# Design review: a minibinder for a Caenorhabditis DUF4440 domain-containing protein

Target, DUF4440 domain-containing protein: MSKEEFQKIHDEMRALKTAGKHDEFAKKFAAKDAIFMGPLHDPCNAADAAKLAGSEKMAALVKSDFNVKIDDITQLGDVVIERCTITAKLPTGDKTGWSLAVWVKEGGAWKIRNSCTTFKAPIPQQ

Starting binder: SFNAGDEAERQALLDAGEKELEEDEEAIERNLKKAEEMGIDYQNMDYEQVLEALKNSTDKEEAKVLAFLAVVRYLEYIAMSLPEFFSSSGSSSQ

Folding the sequences together gives this model.
């Protein structure tokens, strides 16, 4: 598995997200029982994540610009460990974060089994 | 007798902020401008810091802005934590 192959997958994922096809995205790229983790929310499944992404309150962030850069891919048989840098241009300022994703092969296609994301926090003022 | 330390009043402000965000496309820009005018350093505050500032606010107009900022900051962190599900670019027309 090369970075080029995973970049192509990310391009396809981005196309579905941009088209607002969140349910199709989850069906195509989320593994059975996939769990997505991050700050400020409980671990969520693909259906809940897709529903949240399509919600009206998230549409208000449409001006946001998220970029995902693949930093590393390690393949161990039918498992891929992917490390990414996330940068976002948000209405409230720019943010940097990192994700770790575990991909598995289901029915001959690569799908996300788990992901965990974290962010660089602001330095507290006294 | 305003008191954002009161949970019911704080929740009412958060609910109003969420409604404003959903109903008004200019709400973010308007409230960020108000925050800057009030000297609120939102770019250096995470969600919990904004929420704590809200809880300690004794000025109703400041509390409204802080509640709005808390709502936006919360949703931004959730969106960032699910990058697989959110658009990565606003100008990707082809």
């Amino acid at each position: 598995m090369s970075k080029e192959e995973f970049q192509k997958i990310h391009d396809e994922m981005r196309a579905l997200k941009t088209a607002g096809k969140h349910d199709e995205f989850a069906k195509k790229f989320a593994a059975k029982d996939a769990i997505f983790m991050g700050p400020l929310h409980d671990p969520c499944n693909a259906a809940d994540a897709a529903k949240l992404a399509g919600s009206e309150k998230m549409a208000a962030l449409v001006k946001s610009d998220f970029n995902v850069k693949i930093d590393d891919i390690t393949q161990l048989g039918d498992v891929v460990i992917e490390r990414c840098t996330i940068t976002a241009k948000l209405p409230t300022g720019d943010k940097t974060g990192w994700s770790l994703a575990v991909w598995v092969k289901e029915g001959g296609a690569w799908k996300i089994r788990n992901s965990c994301t974290t962010f660089k926090a602001p330095i507290p003022q006294q | 007798s305003f008191n954002a330390g009161d949970e019911a009043e704080r929740q009412a402000l958060l609910d109003a902020g969420e409604k404003e965000l959903e109903e008004d496309e200019e709400a973010i820009e308007r409230n960020l401008k108000k925050a800057e005018e009030m000297g609120i350093d939102y770019q250096n505050m995470d969600y919990e810091q904004v929420l704590e500032a809200l809880k300690n606010s004794t000025d109703k107009e400041e509390a409204k802005v802080l509640a709005f900022l808390a709502v936006v900051r919360y949703l931004e962190y959730i969106a960032m934590s699910l990058p697989e599900f959110f658009s990565s670019s606003g100008s990707s027309s082809q």

All structures and outcomes here are computed predictions, with no experimental measurement behind them.

## 1. Binder positions 48 and 77

With phenylalanine in place of Glu48 and glutamate in place of Tyr77, predicted affinity was higher, and this variant became the running best. Phe48 reached the target's Leu40, while Glu77 traded the tyrosine's contact with target Phe119 for a salt bridge to Lys95. The pose also shifted, so neither swap can take sole credit.

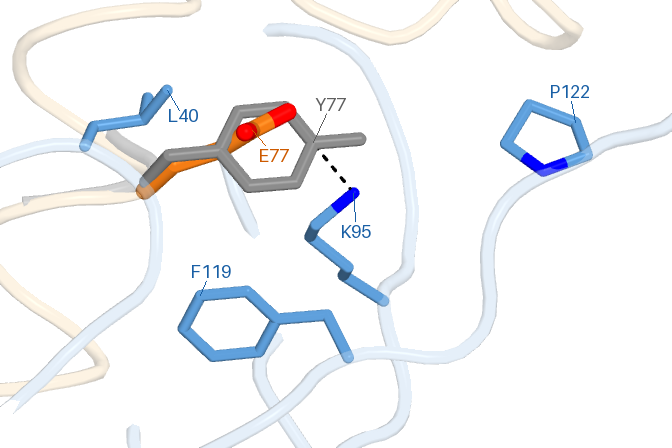
Glutamate (new, orange) in place of Tyr77 (old, gray), with target Leu40, Lys95 and Phe119 in blue. In every panel, a dashed line is a polar contact in that particular model; only those that persist from model to model count as bonds in the text.

## 2. Binder positions 82 and 84

Isoleucine in place of Leu82 and aspartate in place of Glu84 left predicted affinity about level, and neither was kept. In this binder loop, Ile82 held target Leu52 but lost Ala49 and Ala53. Asp84 preserved the hydrogen bond to target His22 and picked up Ala53.

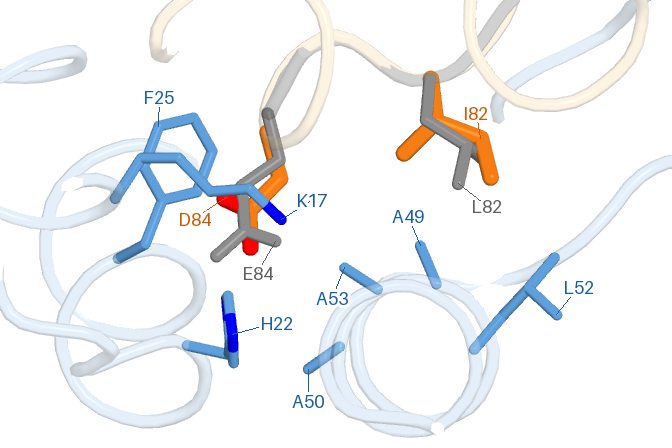
Isoleucine in place of Leu82 and aspartate in place of Glu84, near target His22, Phe25 and Leu52.

## 3. Binder positions 84 and 87

Asparagine in place of Glu84, with leucine in place of Ser87, made no real difference to predicted binding. Asn84 lost the hydrogen bond to target His22, suggesting that bond was dispensable. Leu87 lay against target Met13, as serine had.

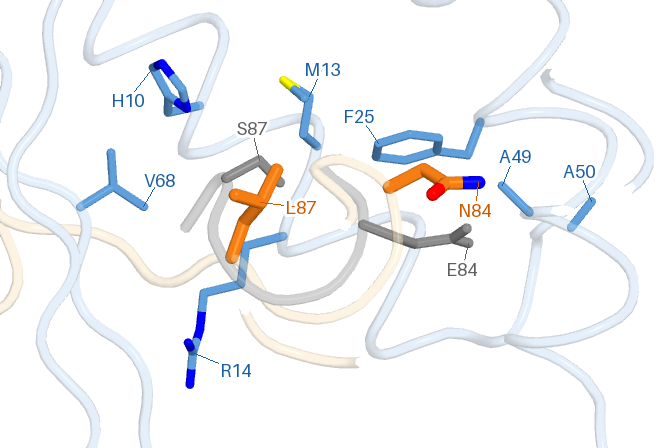
Asparagine in place of Glu84 and leucine in place of Ser87, near target Met13 and Phe25.

## 4. Binder positions 18, 76 and 77

Asparagine in place of Glu18, histidine in place of Glu76 and leucine in place of Glu77 gave a far poorer predicted binder. The model could not place it reliably. The glutamates had supplied salt bridges to target Lys57 and Lys95 and hydrogen bonds to Thr92, and any of these could have mattered.

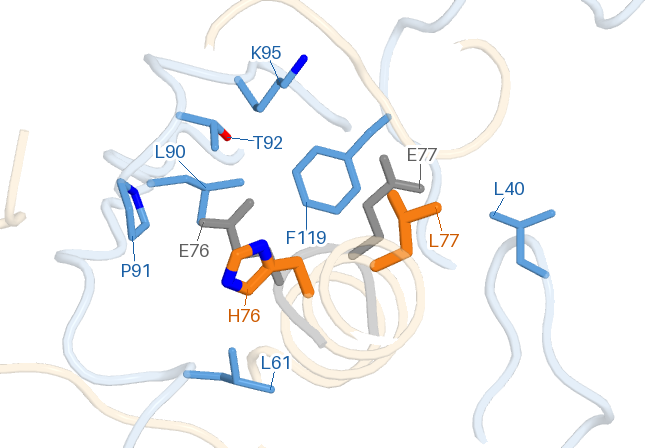
Histidine in place of Glu76 and leucine in place of Glu77, with target Leu40, Thr92 and Lys95.

## 5. Binder positions 50 and 84

Predicted affinity hardly moved with isoleucine in place of Val50 and aspartate in place of Glu84. Binder position 50 stayed off the interface. Asp84 now sat by target Met13 and Ile112, its backbone bonded to Lys17, suggesting the loop had several comparable arrangements.

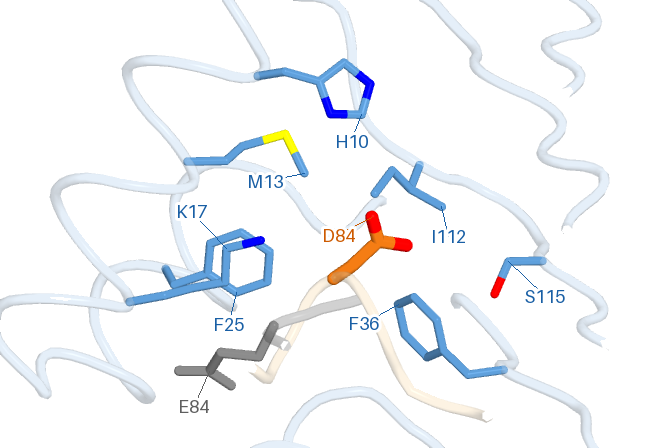
Aspartate in place of Glu84, near target Met13, Lys17 and Ile112.

## 6. Binder positions 43 and 85

The variant with lysine in place of Gln43 and methionine in place of Phe85 was about as likely to bind, by the model. Both residues at 43 only grazed target Thr92. Met85 kept the ring's contacts with target Ala53 and Phe66, so a flexible hydrophobic chain apparently sufficed.

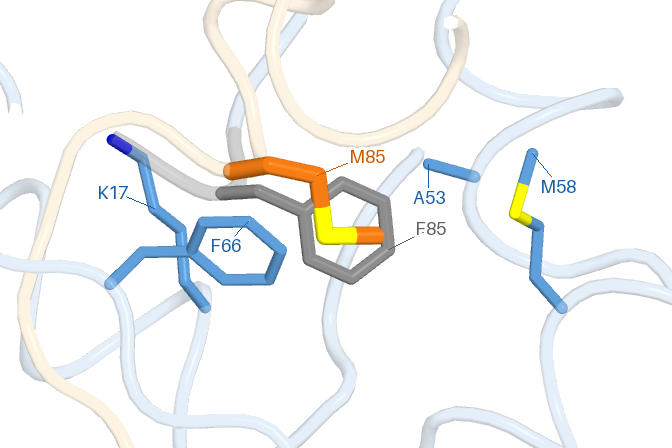
Methionine in place of Phe85, beside target Ala53 and Phe66.

## 7. Binder positions 77, 82 and 84

Tyrosine in place of Glu77, phenylalanine in place of Leu82 and proline in place of Glu84 were predicted to weaken binding. The salt bridge to target Lys95 and hydrogen bond to His22 disappeared. Phe82 gained target Phe36 but left Leu52 and Ala53, and the pose moved, obscuring the cause.

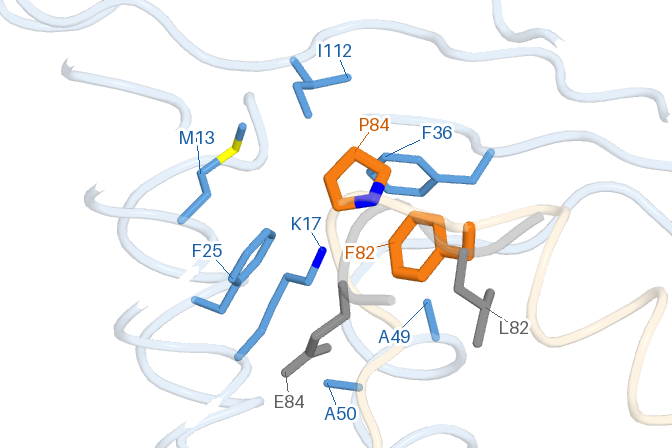
Proline in place of Glu84 and phenylalanine in place of Leu82, near target Phe25, Phe36 and Ala49.

## 8. Binder positions 18, 28 and 78

With phenylalanine in place of Glu18, valine in place of Ile28 and serine in place of Ile78, predicted affinity was lower. Phe18 could not form the salt bridge to target Lys57, and Val28 only brushed Pro91. Small, polar Ser78 gave up isoleucine's close fit against target His41 and Met58. Each loss plausibly contributed, as did a shifted pose.

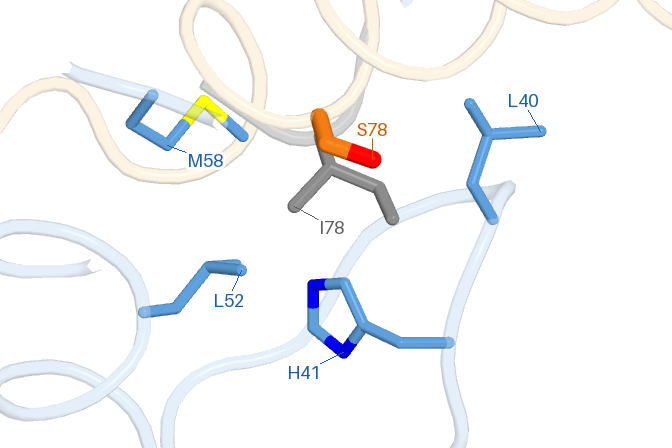
Serine in place of Ile78, among target Leu40, His41, Leu52 and Met58.

## 9. Binder positions 76, 87 and 88

Asparagine in place of Glu76, glutamate in place of Ser87 and proline in place of Ser88 made a poorer predicted binder. The shorter Asn76 no longer bonded to target Thr92. Glu87 added contact with target Arg14, but Pro88, lacking a hydroxyl and a backbone NH, lost serine's hydrogen bonds to Phe66 and Val68.

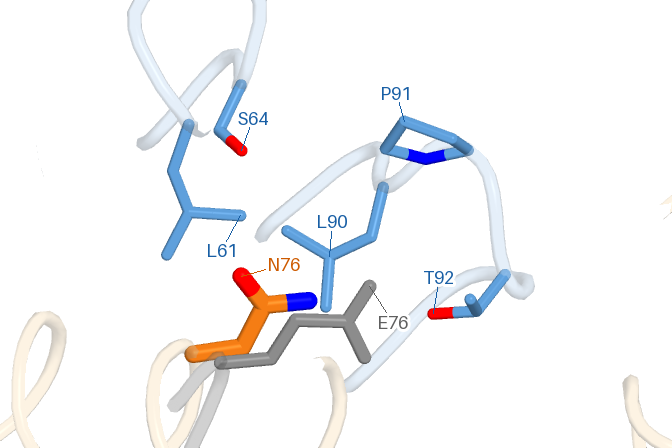
Asparagine in place of Glu76, near target Leu61, Leu90 and Thr92.

## 10. Binder positions 49 and 75

Aspartate in place of Gln49 and phenylalanine in place of Leu75 had little effect on predicted binding, so the first variant remained the running best. Binder position 49 stayed peripheral. Phe75 added contact with target Met58, perhaps offset by binder Glu76 losing its bond to the target's Thr92 backbone.

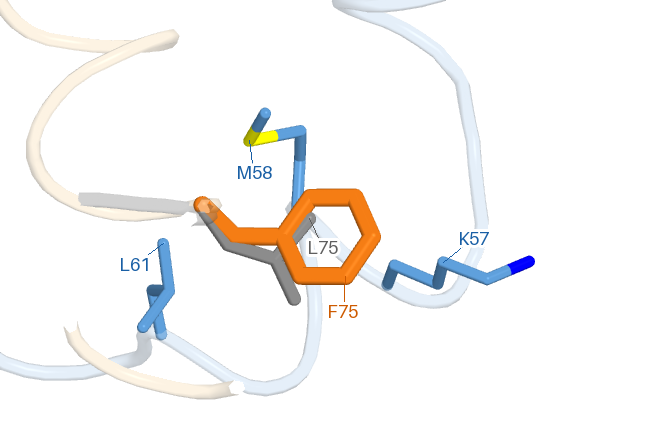
Phenylalanine in place of Leu75, beside target Lys57 and Met58.

## 11. Binder positions 76 and 84

Arginine in place of Glu76 and alanine in place of Glu84 were predicted to diminish binding sharply. No dependable pose emerged. Position 84 had tolerated other small residues, so suspicion falls on Arg76, which could not accept hydrogen bonds from target Thr92 as glutamate could.

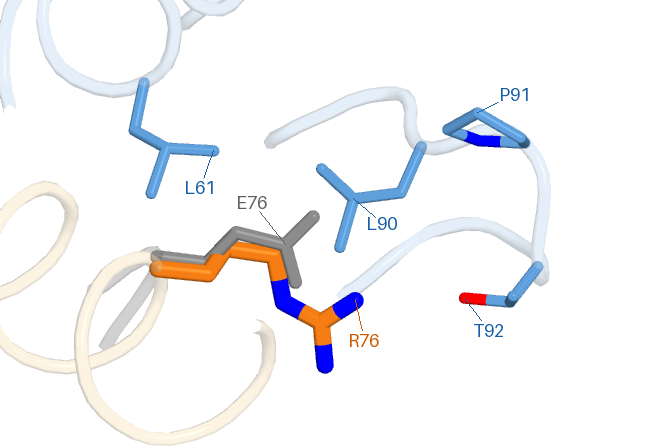
Arginine in place of Glu76, with target Leu61, Leu90 and Thr92.

## 12. Binder positions 84, 87 and 94

Tryptophan in place of Glu84, alanine in place of Ser87 and tryptophan in place of Gln94 were predicted to strengthen binding, giving a new running best. Trp84 filled a largely hydrophobic pocket of target Phe25, Ala26, Phe36, Ala46, Ala49, Ala50 and Ala53, and bonded to the His22 backbone. Ala87 made only light contact. At the binder's tail, where glutamine had found no lasting partner, Trp94 met target Lys3, Phe6 and Ile73. Burying either ring could explain the gain.

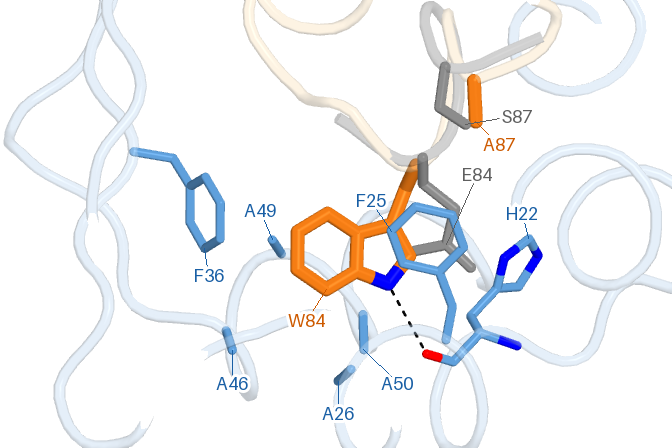
Tryptophan in place of Glu84 and alanine in place of Ser87, with target His22, Phe25 and Phe36.

## 13. Binder positions 48, 76 and 80

With arginine in place of Phe48, lysine in place of Glu76 and lysine in place of Met80, the variant was far less likely to bind, by the model. Its placement was uncertain. Met80 had nestled among target Phe66, Ile86, Leu90 and Phe119, probably a costly place for a charge. The swaps also removed the ring beside target Leu40 and the carboxylate bonded to Thr92.

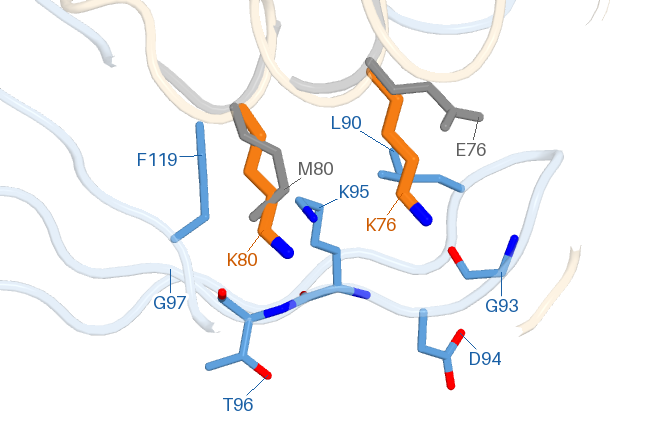
Lysines in place of Met80 and Glu76, overlaid on the earlier pose near target Leu90, Lys95 and Phe119.

## 14. Binder positions 82 and 88

Predicted affinity held steady with methionine in place of Leu82 and glycine in place of Ser88, and both were set aside. Met82 extended beyond target Ala49 to Cys44 and Leu52 without evident benefit. Binder Ser88 had been only loosely engaged, as was glycine.

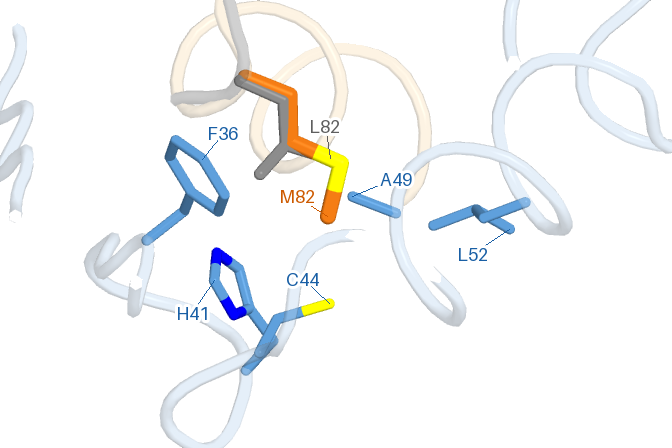
Methionine in place of Leu82, near target Cys44, Ala49 and Leu52.

## 15. Binder positions 22 and 94

Glutamine in place of both Glu22 and Trp94 gave lower predicted affinity. Gln22 still rested against target Lys57, whereas Gln94 lost the patch at Lys3, Phe6 and Ile73. The tail is the likelier cause, although binder Trp84 also lost contact with target Phe36.

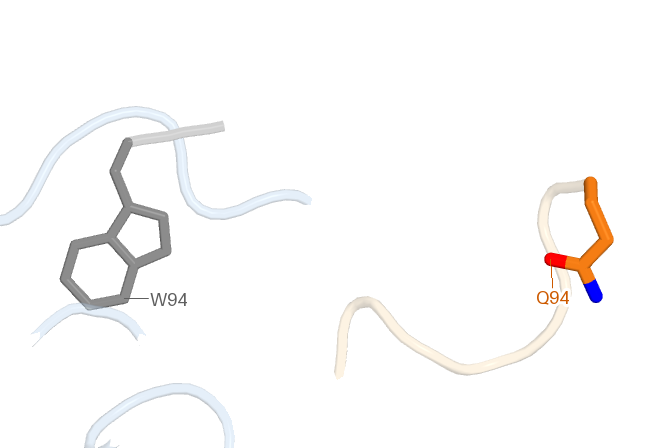
Glutamine in place of Trp94, with the old binder overlaid on the new pose and no target residue close enough to draw.

## 16. Binder positions 47 and 73

Leucine in place of Tyr47 and isoleucine in place of Arg73 were predicted to boost binding greatly, and this variant became the running best. Leu47 kept the contact with target Leu40, and Ile73 traded hydrogen bonds to Thr92 for nonpolar contact. Removing a positive charge near target Lys95 may have helped. Yet binder Glu77 lost its salt bridge to that lysine, and the contacts do not explain so large a gain.

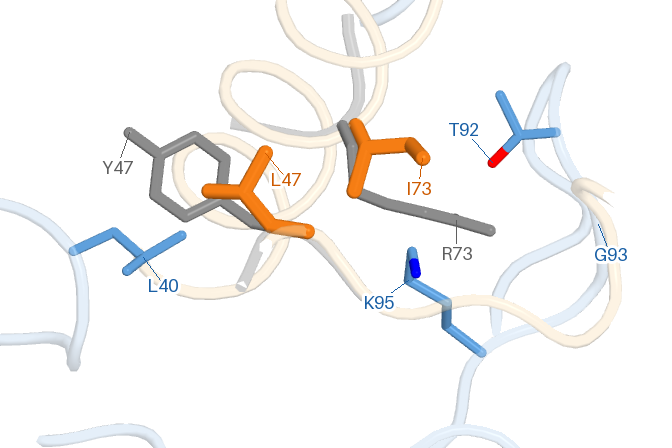
Isoleucine in place of Arg73 and leucine in place of Tyr47, near target Leu40, Thr92 and Lys95.

## 17. Binder positions 82 and 94

The variant with phenylalanine in place of Leu82 and glutamine in place of Trp94 was a poorer predicted binder. Phe82 added contacts with target His41 and Cys44 as the pose shifted, while Gln94 let go of Lys3, Ile70 and Ile73. This echoed variant 15, though the bulkier Phe82 may share responsibility.

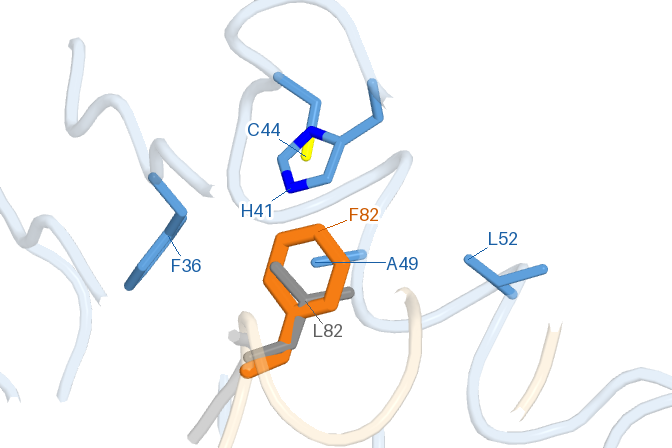
Phenylalanine in place of Leu82, among target Phe36, His41, Cys44 and Ala49.

## 18. Binder positions 76, 81 and 84

Predicted affinity was much lower with leucine in place of Glu76, asparagine in place of Ser81 and phenylalanine in place of Trp84. Leu76 could not hydrogen-bond to target Thr92. Asn81 exchanged serine's bond to target His41 for bonds to Pro39 and Thr117. Phe84 moved out of the alanine-lined pocket toward target Met13 and Ile112.

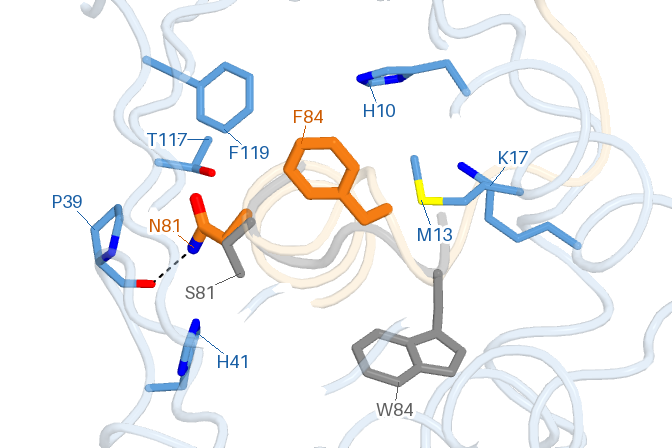
Phenylalanine in place of Trp84 and asparagine in place of Ser81, with the old binder overlaid on the new pose near target Met13, Pro39 and His41.

## 19. Binder positions 76 and 81

Asparagine in place of Glu76 and leucine in place of Ser81 were predicted to weaken binding severely. Both residues still touched the target, but their hydrogen bonds to its Thr92 and His41 were gone. The drop exceeded that of variant 9, which also carried Asn76, hinting that Ser81 mattered too.

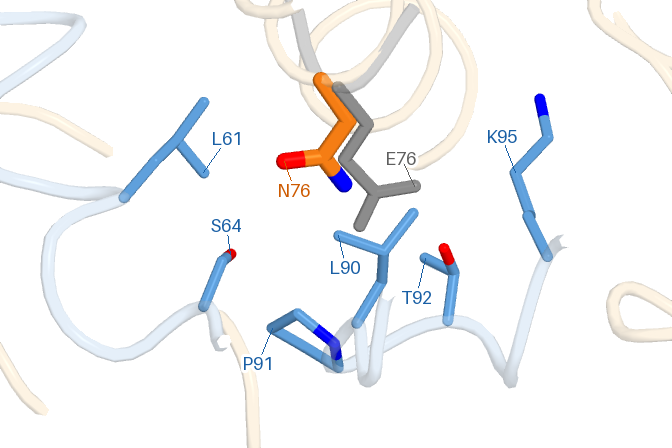
Asparagine in place of Glu76, near target Leu61, Leu90, Thr92 and Lys95.

## The best design

Variant 16 was the best overall, a far better predicted binder than the start, with a confidently modelled interface. It carried Leu47, Phe48, Ile73, Glu77, Trp84, Ala87 and Trp94.

Final binder: SFNAGDEAERQALLDAGEKELEEDEEAIERNLKKAEEMGIDYQNMDLFQVLEALKNSTDKEEAKVLAFLAVVIYLEEIAMSLPWFFASSGSSSW

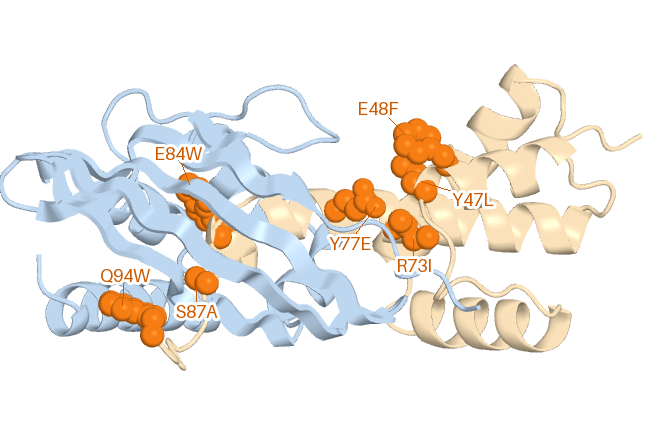
The final complex, with the target pale blue, the binder pale orange and side chains changed from the start as orange spheres.

## What this target wants

The predictions favor a binder helix with Glu76 hydrogen-bonded to target Thr92, Ser81 bonded to His41, and hydrophobic Met80 among Phe66, Ile86, Leu90 and Phe119. Every variant replacing Glu76 fared worse, though always alongside other swaps.

Beyond the helix, they favor tryptophan at binder position 84, in the pocket by target Phe25 and Phe36, and at 94, against target Ile73. Leu47 beside target Leu40 and Ile73 beside target Thr92 were favored as a pair. Binder position 82 tolerated aliphatic chains, and 75 and 85 accepted other hydrophobic residues. Glu77's salt bridge appeared dispensable.

The predictions argue against positive charge at binder positions 76 and 80, replacing Ser81, shrinking Ile78, removing Glu18's charge and placing phenylalanine at 82. Because swaps always came in groups, each of these is an inference.